# Side-chain recognition between a minibinder and proline iminopeptidase

The target is proline iminopeptidase from Paenibacillus dendritiformis.

Target sequence: MTMAVYRSAPIYNVLNVNGMKTHYRREGSGRPVILLHGGILSLHDYDASVPLLSERYDVIGLDRPGYGYSERDAGQVMTPERQSEWLHQVLTALRVEKPIIVGHSWSGLMALAYALNHPGEAAGLVLLAPAAYGGRAYPAGRLDALLYRGIRSSVLGPHLMRELLMPLARPLAAMSVKGAFAPAPVPAAYMERAYELWCRPSQIRANREDVYYFSQAAEQLSPRYPALSVPTVIAVGDKEPYRPELKSLRLHRDIPHSTLLTVRDAYHMLPVTHPEAVAEALALLEERTDIRHH

Starting binder: MRRFDEDDIRVVRKFTKLLRKFLRRWDENDIDPAEVLKEFKKAASEDFSDDQQRLVEVLMAIVFAFAFGGYDDDEIEDFMRRFRRR

Backbone model:
Amino acid sequence: MTMAVYRSAPIYNVLNVNGMKTHYRREGSGRPVILLHGGILSLHDYDASVPLLSERYDVIGLDRPGYGYSERDAGQVMTPERQSEWLHQVLTALRVEKPIIVGHSWSGLMALAYALNHPGEAAGLVLLAPAAYGGRAYPAGRLDALLYRGIRSSVLGPHLMRELLMPLARPLAAMSVKGAFAPAPVPAAYMERAYELWCRPSQIRANREDVYYFSQAAEQLSPRYPALSVPTVIAVGDKEPYRPELKSLRLHRDIPHSTLLTVRDAYHMLPVTHPEAVAEALALLEERTDIRHH
Amino acid sequence: MRRFDEDDIRVVRKFTKLLRKFLRRWDENDIDPAEVLKEFKKAASEDFSDDQQRLVEVLMAIVFAFAFGGYDDDEIEDFMRRFRRR
Repeated sequence: MTMAVYRSAPIYNVLNVNGMKTHYRREGSGRPVILLHGGILSLHDYDASVPLLSERYDVIGLDRPGYGYSERDAGQVMTPERQSEWLHQVLTALRVEKPIIVGHSWSGLMALAYALNHPGEAAGLVLLAPAAYGGRAYPAGRLDALLYRGIRSSVLGPHLMRELLMPLARPLAAMSVKGAFAPAPVPAAYMERAYELWCRPSQIRANREDVYYFSQAAEQLSPRYPALSVPTVIAVGDKEPYRPELKSLRLHRDIPHSTLLTVRDAYHMLPVTHPEAVAEALALLEERTDIRHH
Repeated sequence: MRRFDEDDIRVVRKFTKLLRKFLRRWDENDIDPAEVLKEFKKAASEDFSDDQQRLVEVLMAIVFAFAFGGYDDDEIEDFMRRFRRR
């Protein structure tokens, strides 16, 4: 018998969208809330948030294309805007209407793209330490480009994956995860999940492509932020180390009527370290929506 | 970019094996990553010939891109310059 994989991470639900399997977790009832993870790691970034939210909401956590147990079509570049279209297709297949979309870090951009390209289809946005601008706000240099193009090469890619990236996957995962949490400690269970999931060729390819295309997509989209009318809460840690003045604080200035929620004693990985802040951001969003409708 | 041949693959394997040994020490002993990388640089200068050093430098830069995500080219170059000094 050849077992494909032994794994500790649970498999929840799988949906086929455009020939790609999408893995998701769904719990609770009420207003739909969509949870989107950042550049690291998977829908498990929200494991502590889901129990808090599912008492009041129909909570749907998604593995983005190529992360966790979701597939990513190698024949199509999955830019932030194409991932927003993937999200639209997933929500259509699930018959989800008027969701609140929660986007962390990298996924802030795809959430913004969704709301701008599908006006009236989201009830609100909650953006957690979002990345939303290119250039110095999301630096990706020549070395990132070299790595991505090498991984994409039909000649070089298999050699780089087999000879460099896979043998170093565990220490590289540790470095990346510790960097994302810094200076906060990484929970042991989170690190074990990262070793399980990040050390896979599909996840490395997805991450490198996401890094490569972010800045240009953000530069194309960001001029449209002032036209965003959907209720929006931007949550950022008061100790956010990754240039909040170029990201969350700038975004708050550029989106009229957005609310800035500063999370006390918090760094970058809000959904993991401060799951109550996700619930607070949702409550704040709903207070604004209820007031406006009255 | 020149052709990537069997000699290059052997350099990549050797680099990967050596670096993994050093990074394991960092993970197991909670040693400052800068100290481990300084020790690795010294070992690499002894284990690779001069004509292999360009590829080794590219491989190190790739590792730094993973490790120091969110740094621009100037910041990485400044770190590499300090890393190459004693």

All structures and binding outcomes described here are computed predictions, not measurements.

1. The first variant is F4W+V63L. In the starting binder, loop residue F4 rests against target L156 and H159, while V63 in helix 3 grazes target L168 and L172. Predicted binding is essentially unchanged, and the starting design remains the parent, the best design so far, on which each variant is built. W4 adds target L160 and L63 adds target L164, but binder E75 loses its salt bridge to target R243, which may offset the extra packing.

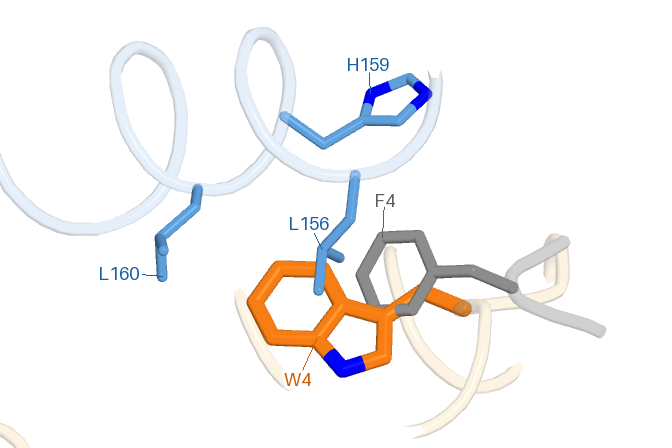
F4W beside target L156, H159 and L160, with the old side chain gray, the new one orange and target residues blue. The close-ups each come from a single predicted structure, whose polar contacts are dashed; the text follows the consensus of the predictions, so the two can differ.

2. Next comes I9T+D27A+D73V+E75L. In helix 1, I9 contacts target H159 and E163, and D27 pairs with target K178; in helix 4, D73 and E75 pair with target R142 and R243. The variant is predicted to bind worse and is dropped. The pose shifts, these salt bridges disappear and helix 1 loses packing around target E163 and L164, so lost charge pairing and looser packing may both contribute.

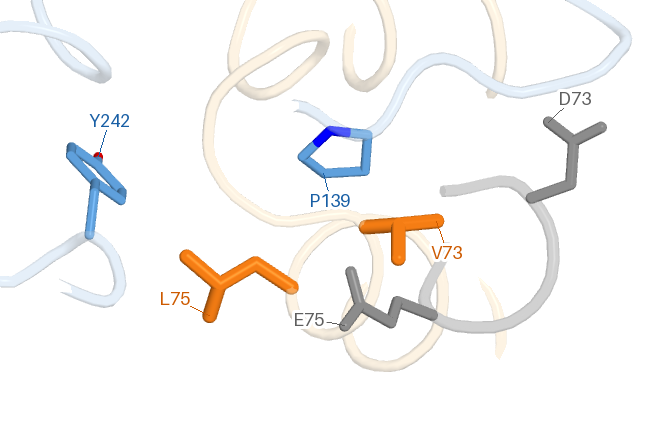
D73V and E75L near target P139 and Y242, with the old binder laid onto the new pose.

3. L19M+I62F changes a helix 1 leucine that brushes target L168 and a helix 3 isoleucine lying against target L147 and L164. This design is predicted to bind better and becomes the parent. M19 settles against L168, while F62 keeps the isoleucine's partners and adds target L146 and L160. The flexible methionine and broad ring probably fill this leucine-rich surface more completely, though their contributions cannot be separated.

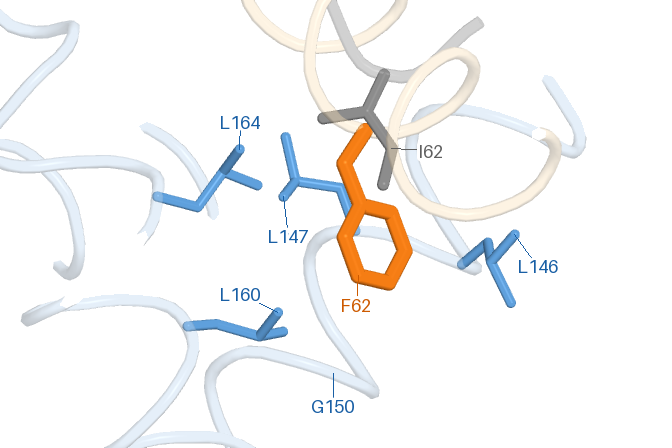
I62F among target L146, L147, L160 and L164.

4. In F15W+L59W+A61Q+R82M, the original F15 (helix 1) and L59 (helix 3) both meet target L164, A61 meets target L143, and R82 has no lasting partner. Predicted binding is far worse, so the parent stays. The new residues keep those contacts and W59 adds target L160, but binder V12, L23 and F66 lose some packing. The bulky tryptophans may disturb the seating of both helices.

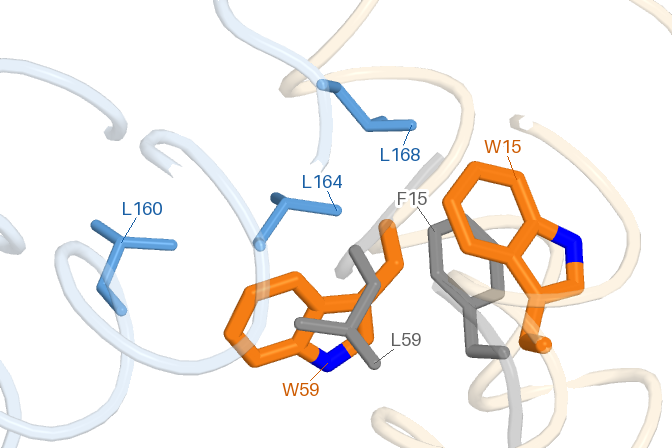
L59W and F15W beside target L160, L164 and L168.

5. F4W+D72L alters two loop residues: F4, against target L156 and H159, and D72, at the fringe of target R136 and P139. The prediction hardly moves, and neither mutation is kept. W4 again reaches target L160, while L72 finds no steady partner. As in variant 1, a larger ring at position 4 brings no evident benefit.

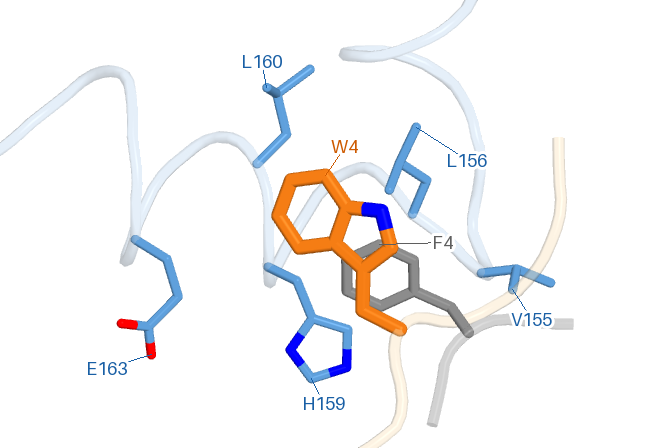
F4W with target V155, L156, H159, L160 and E163.

6. F4Y+L59I replaces the same phenylalanine, along with the leucine facing target L164. The pair is predicted to bind far worse and is discarded. Y4 makes no stable target contact, whereas I59 still meets L164. The added hydroxyl may suit the largely nonpolar site poorly, or the β-branched isoleucine may unsettle helix 3.

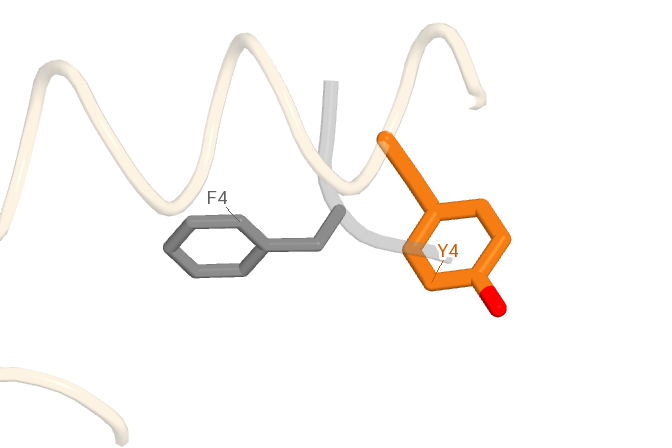
F4Y, with the old binder laid onto the new pose.

7. The next variant is M19F+F62Y+G70M+D72L. In the parent, M19 contacts target L168, F62 sits among target L146, L147, L160 and L164, and loop residues G70 and D72 skim target P139. It is predicted to bind worse than the parent, which stands. F19 retains only a glancing contact, although Y62 adds target L156 and M70 reaches target Y138. A poorer fit at position 19 and a hydroxyl among leucines are both plausible costs.

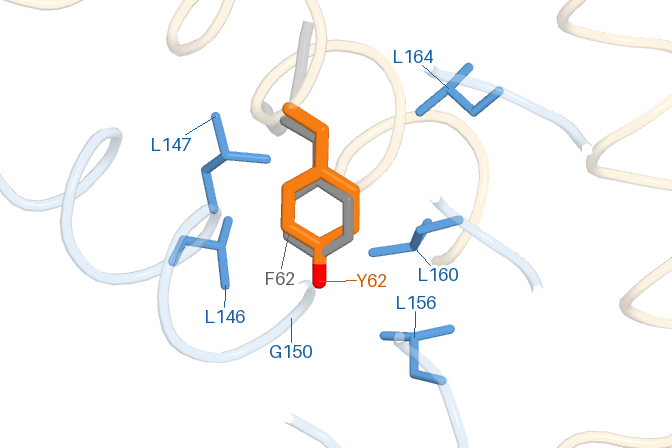
F62Y among target L146, L147, L156, L160 and L164.

8. F66N+Y71E replaces two aromatic residues: F66 of helix 3, lodged against target L147, L172, W198 and R208, and loop residue Y71, which grazes target P139. Predicted binding worsens, and the variant is set aside. N66 only brushes target S176 and R208, and E71 has no steady contact. The small polar amide probably leaves a mostly hydrophobic pocket underfilled.

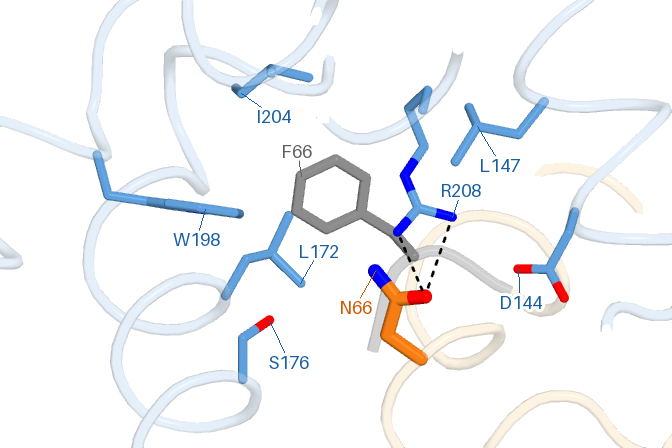
F66N with target L147, L172, S176, W198 and R208.

9. L23K+A61R puts positive charges where L23 of helix 1 meets target L168, P171 and M175, and where A61 meets target L143. The variant is predicted to bind far worse and is not retained. It cannot be placed reliably on the target, so its contacts are unknown. Either charge would probably be costly to bury against these nonpolar partners.

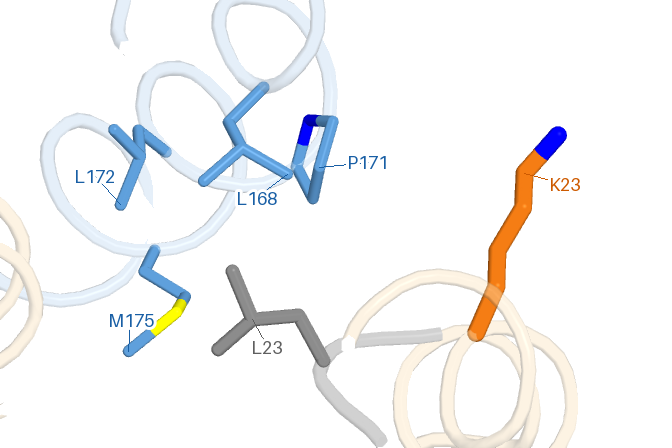
L23K near target L168, P171, L172 and M175, with the variant laid onto the parent's pose.

10. F62V+F66W redistributes bulk along helix 3, between F62 in the target's leucine cluster and F66 in the pocket by target W198. The result is predicted to bind worse, leaving the parent in place. V62 holds only target L147, while W66 gains target L165 and I204 but loses W198. Extra volume at one site apparently does not replace coverage at the other.

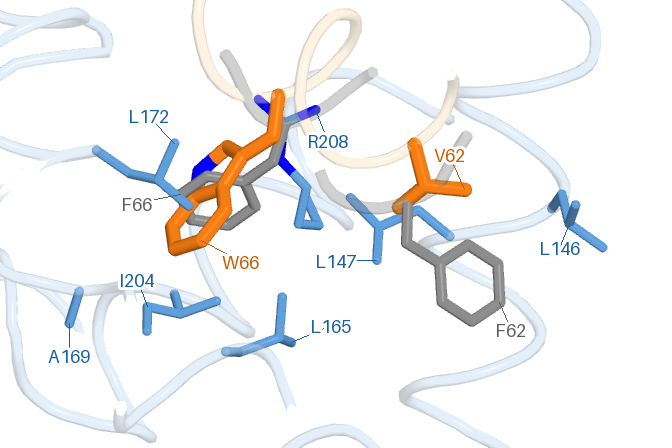
F66W and F62V with target L146, L147, L165, L172, I204 and R208.

11. F4V+D27N+F66I+G70F spans the interface. In the parent, F4 contacts target L156 and H159, D27 forms a salt bridge with target K178, F66 occupies the pocket by target W198, and G70 skims target P139. The combination is predicted to bind better and becomes the parent. F70 covers a new patch of the target at G179, A180 and Y242, and I66 keeps the pocket contacts while adding a backbone hydrogen bond with target S176. N27 trades the salt bridge for a hydrogen bond to the backbone of target P171, and V4 retains only H159. The new ring is a plausible source of the gain, but no mutation is tested alone.

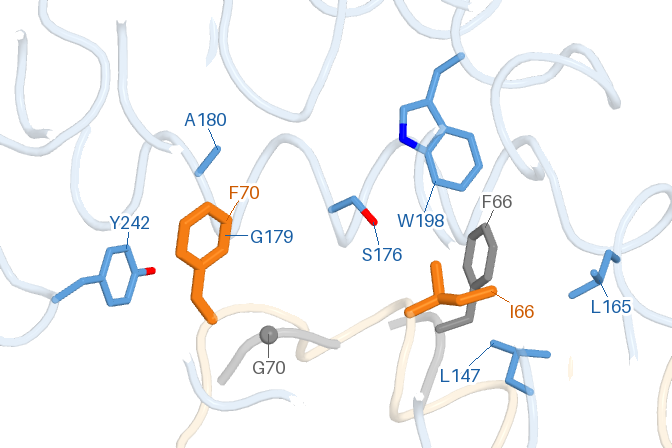
F66I and G70F with target L147, S176, G179, A180, W198 and Y242.

12. R13Q+L23H+L59M+F70Y alters the helix 1 arginine paired with target E163, the leucine against target L168, P171, L172 and M175, the leucine on target L164, and the ring on target Y242. Binding is predicted to be far worse, and the parent is kept. No dependable pose emerges, so contacts cannot explain the result. Removing the salt bridge and making position 23 polar are both reasonable suspects.

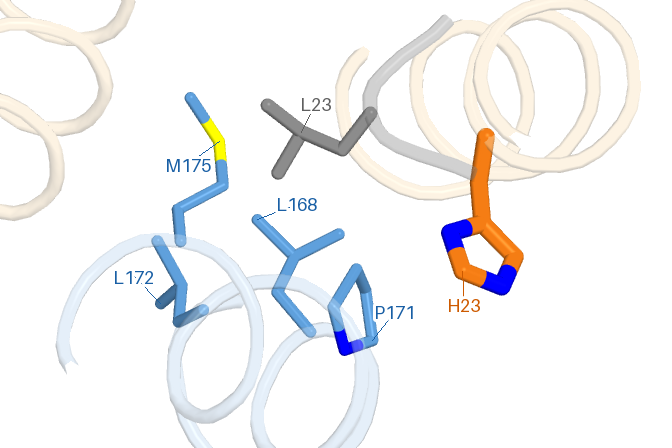
L23H near target L168, P171, L172 and M175, with the variant laid onto the parent's pose.

13. In I9L+D73K, the original isoleucine touches target E163, and the aspartate lies on target P139, near the like charge of target D144. The variant is predicted to bind about as well as the parent, which stays. L9 moves to target H159, and K73 only grazes target P139 and A140. Any relief of repulsion may be too small to matter, or may be cancelled by lost packing.

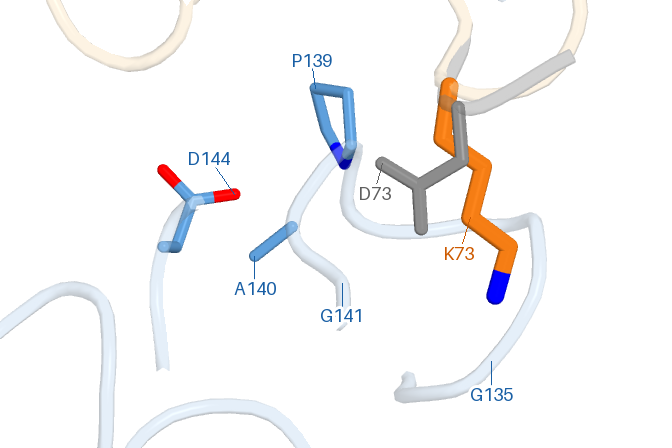
D73K beside target P139, A140, G141 and D144.

14. I9K+L23F changes the isoleucine on target E163 and the leucine nestled among target L168, P171, L172 and M175. This pair is predicted to bind worse and is dropped. K9 contacts target H159, F23 keeps only P171 and M175, and binder T16 and N27 lose hydrogen bonds to the target backbone. Together with variants 9 and 12, this suggests that position 23 depends on leucine's shape as well as its hydrophobicity.

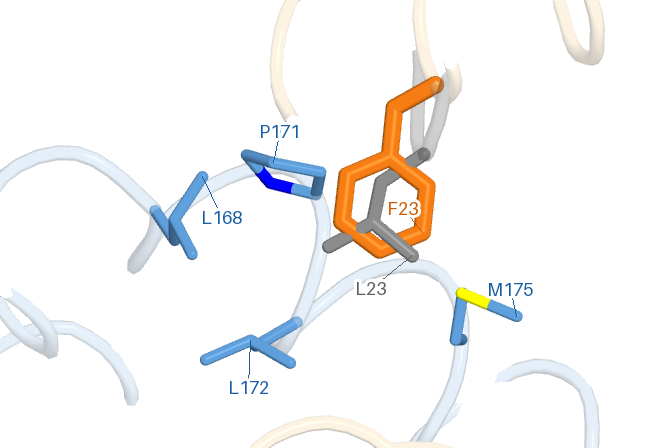
L23F among target L168, P171, L172 and M175.

15. A61L+F68L+F70H+D74E replaces A61 on target L143, loop residue F68 on target M175, F70 on target G179, A180 and Y242, and D74, which pairs with target R136. Predicted binding stays about level, and the parent is retained. L61 and H70 keep their predecessors' partners, while L68 and E74 lose theirs. The lost contacts seem dispensable here, and histidine's flat ring can apparently stand in for phenylalanine.

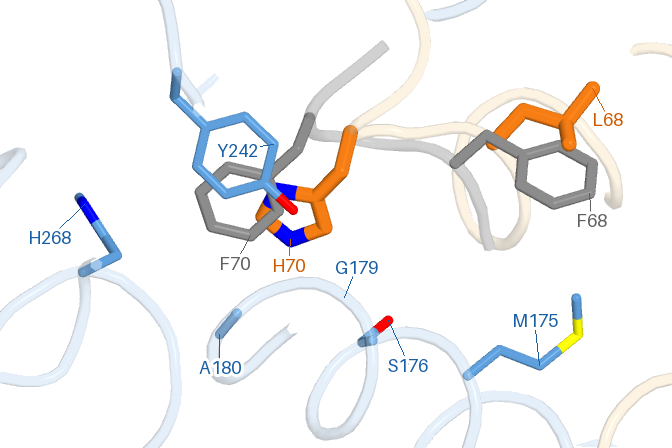
F70H and F68L with target M175, G179, A180, Y242 and H268.

16. I9L+R13L+A67R+D72E changes I9 and R13, both on target E163, A67 of helix 3 on target M175, and D72, now paired with target R243. The variant is predicted to bind far worse and is discarded. Its placement is too uncertain for contacts to be read. Since I9L is tolerated in variant 13 and D72E preserves charge, the likelier causes are removal of the R13 salt bridge and a large cation against M175.

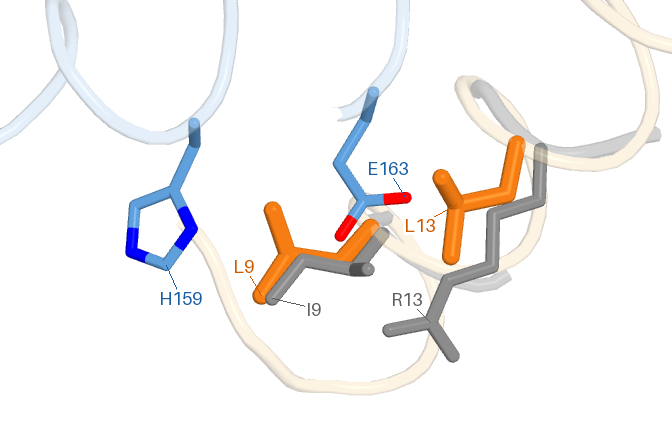
I9L and R13L near target H159 and E163, with the variant laid onto the parent's pose.

The best design is variant 11, which carries F4V+L19M+D27N+I62F+F66I+G70F. It is predicted to bind far better than the starting design, with a confidently modelled interface.

Final binder: MRRVDEDDIRVVRKFTKLMRKFLRRWNENDIDPAEVLKEFKKAASEDFSDDQQRLVEVLMAFVFAIAFGFYDDDEIEDFMRRFRRR

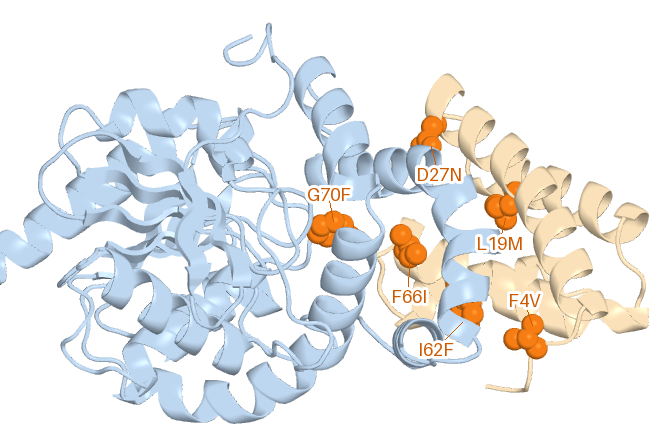
The final complex, with the target pale blue, the binder pale orange and side chains that differ from the start as orange spheres.

Against this target, the predictions favor closely fitted hydrophobic side chains on binder helices 1 and 3, although every variant combines mutations, so each preference is an inference. Helix 1 does best with methionine at 19 against target L168 and leucine at 23 between target L168 and M175. Helix 3 does best with phenylalanine at 62 in the target's leucine cluster and isoleucine or phenylalanine at 66 beside target W198. A phenylalanine or histidine ring at loop position 70 extends the interface to target Y242. Polar contacts border this core: binder R13 pairs with target E163, while binder T16 and N27 hydrogen-bond to the target backbone.

The predictions also favor keeping binder R13, L23 and L59, since every variant that replaces one fares worse. Binder positions 4, 9 and 73 accept some substitutions. The changes to avoid are polar or charged side chains at binder positions 23, 61, 62, 66 and 67, a small residue at 62, and larger rings at 15, 19, 23, 59 and 66.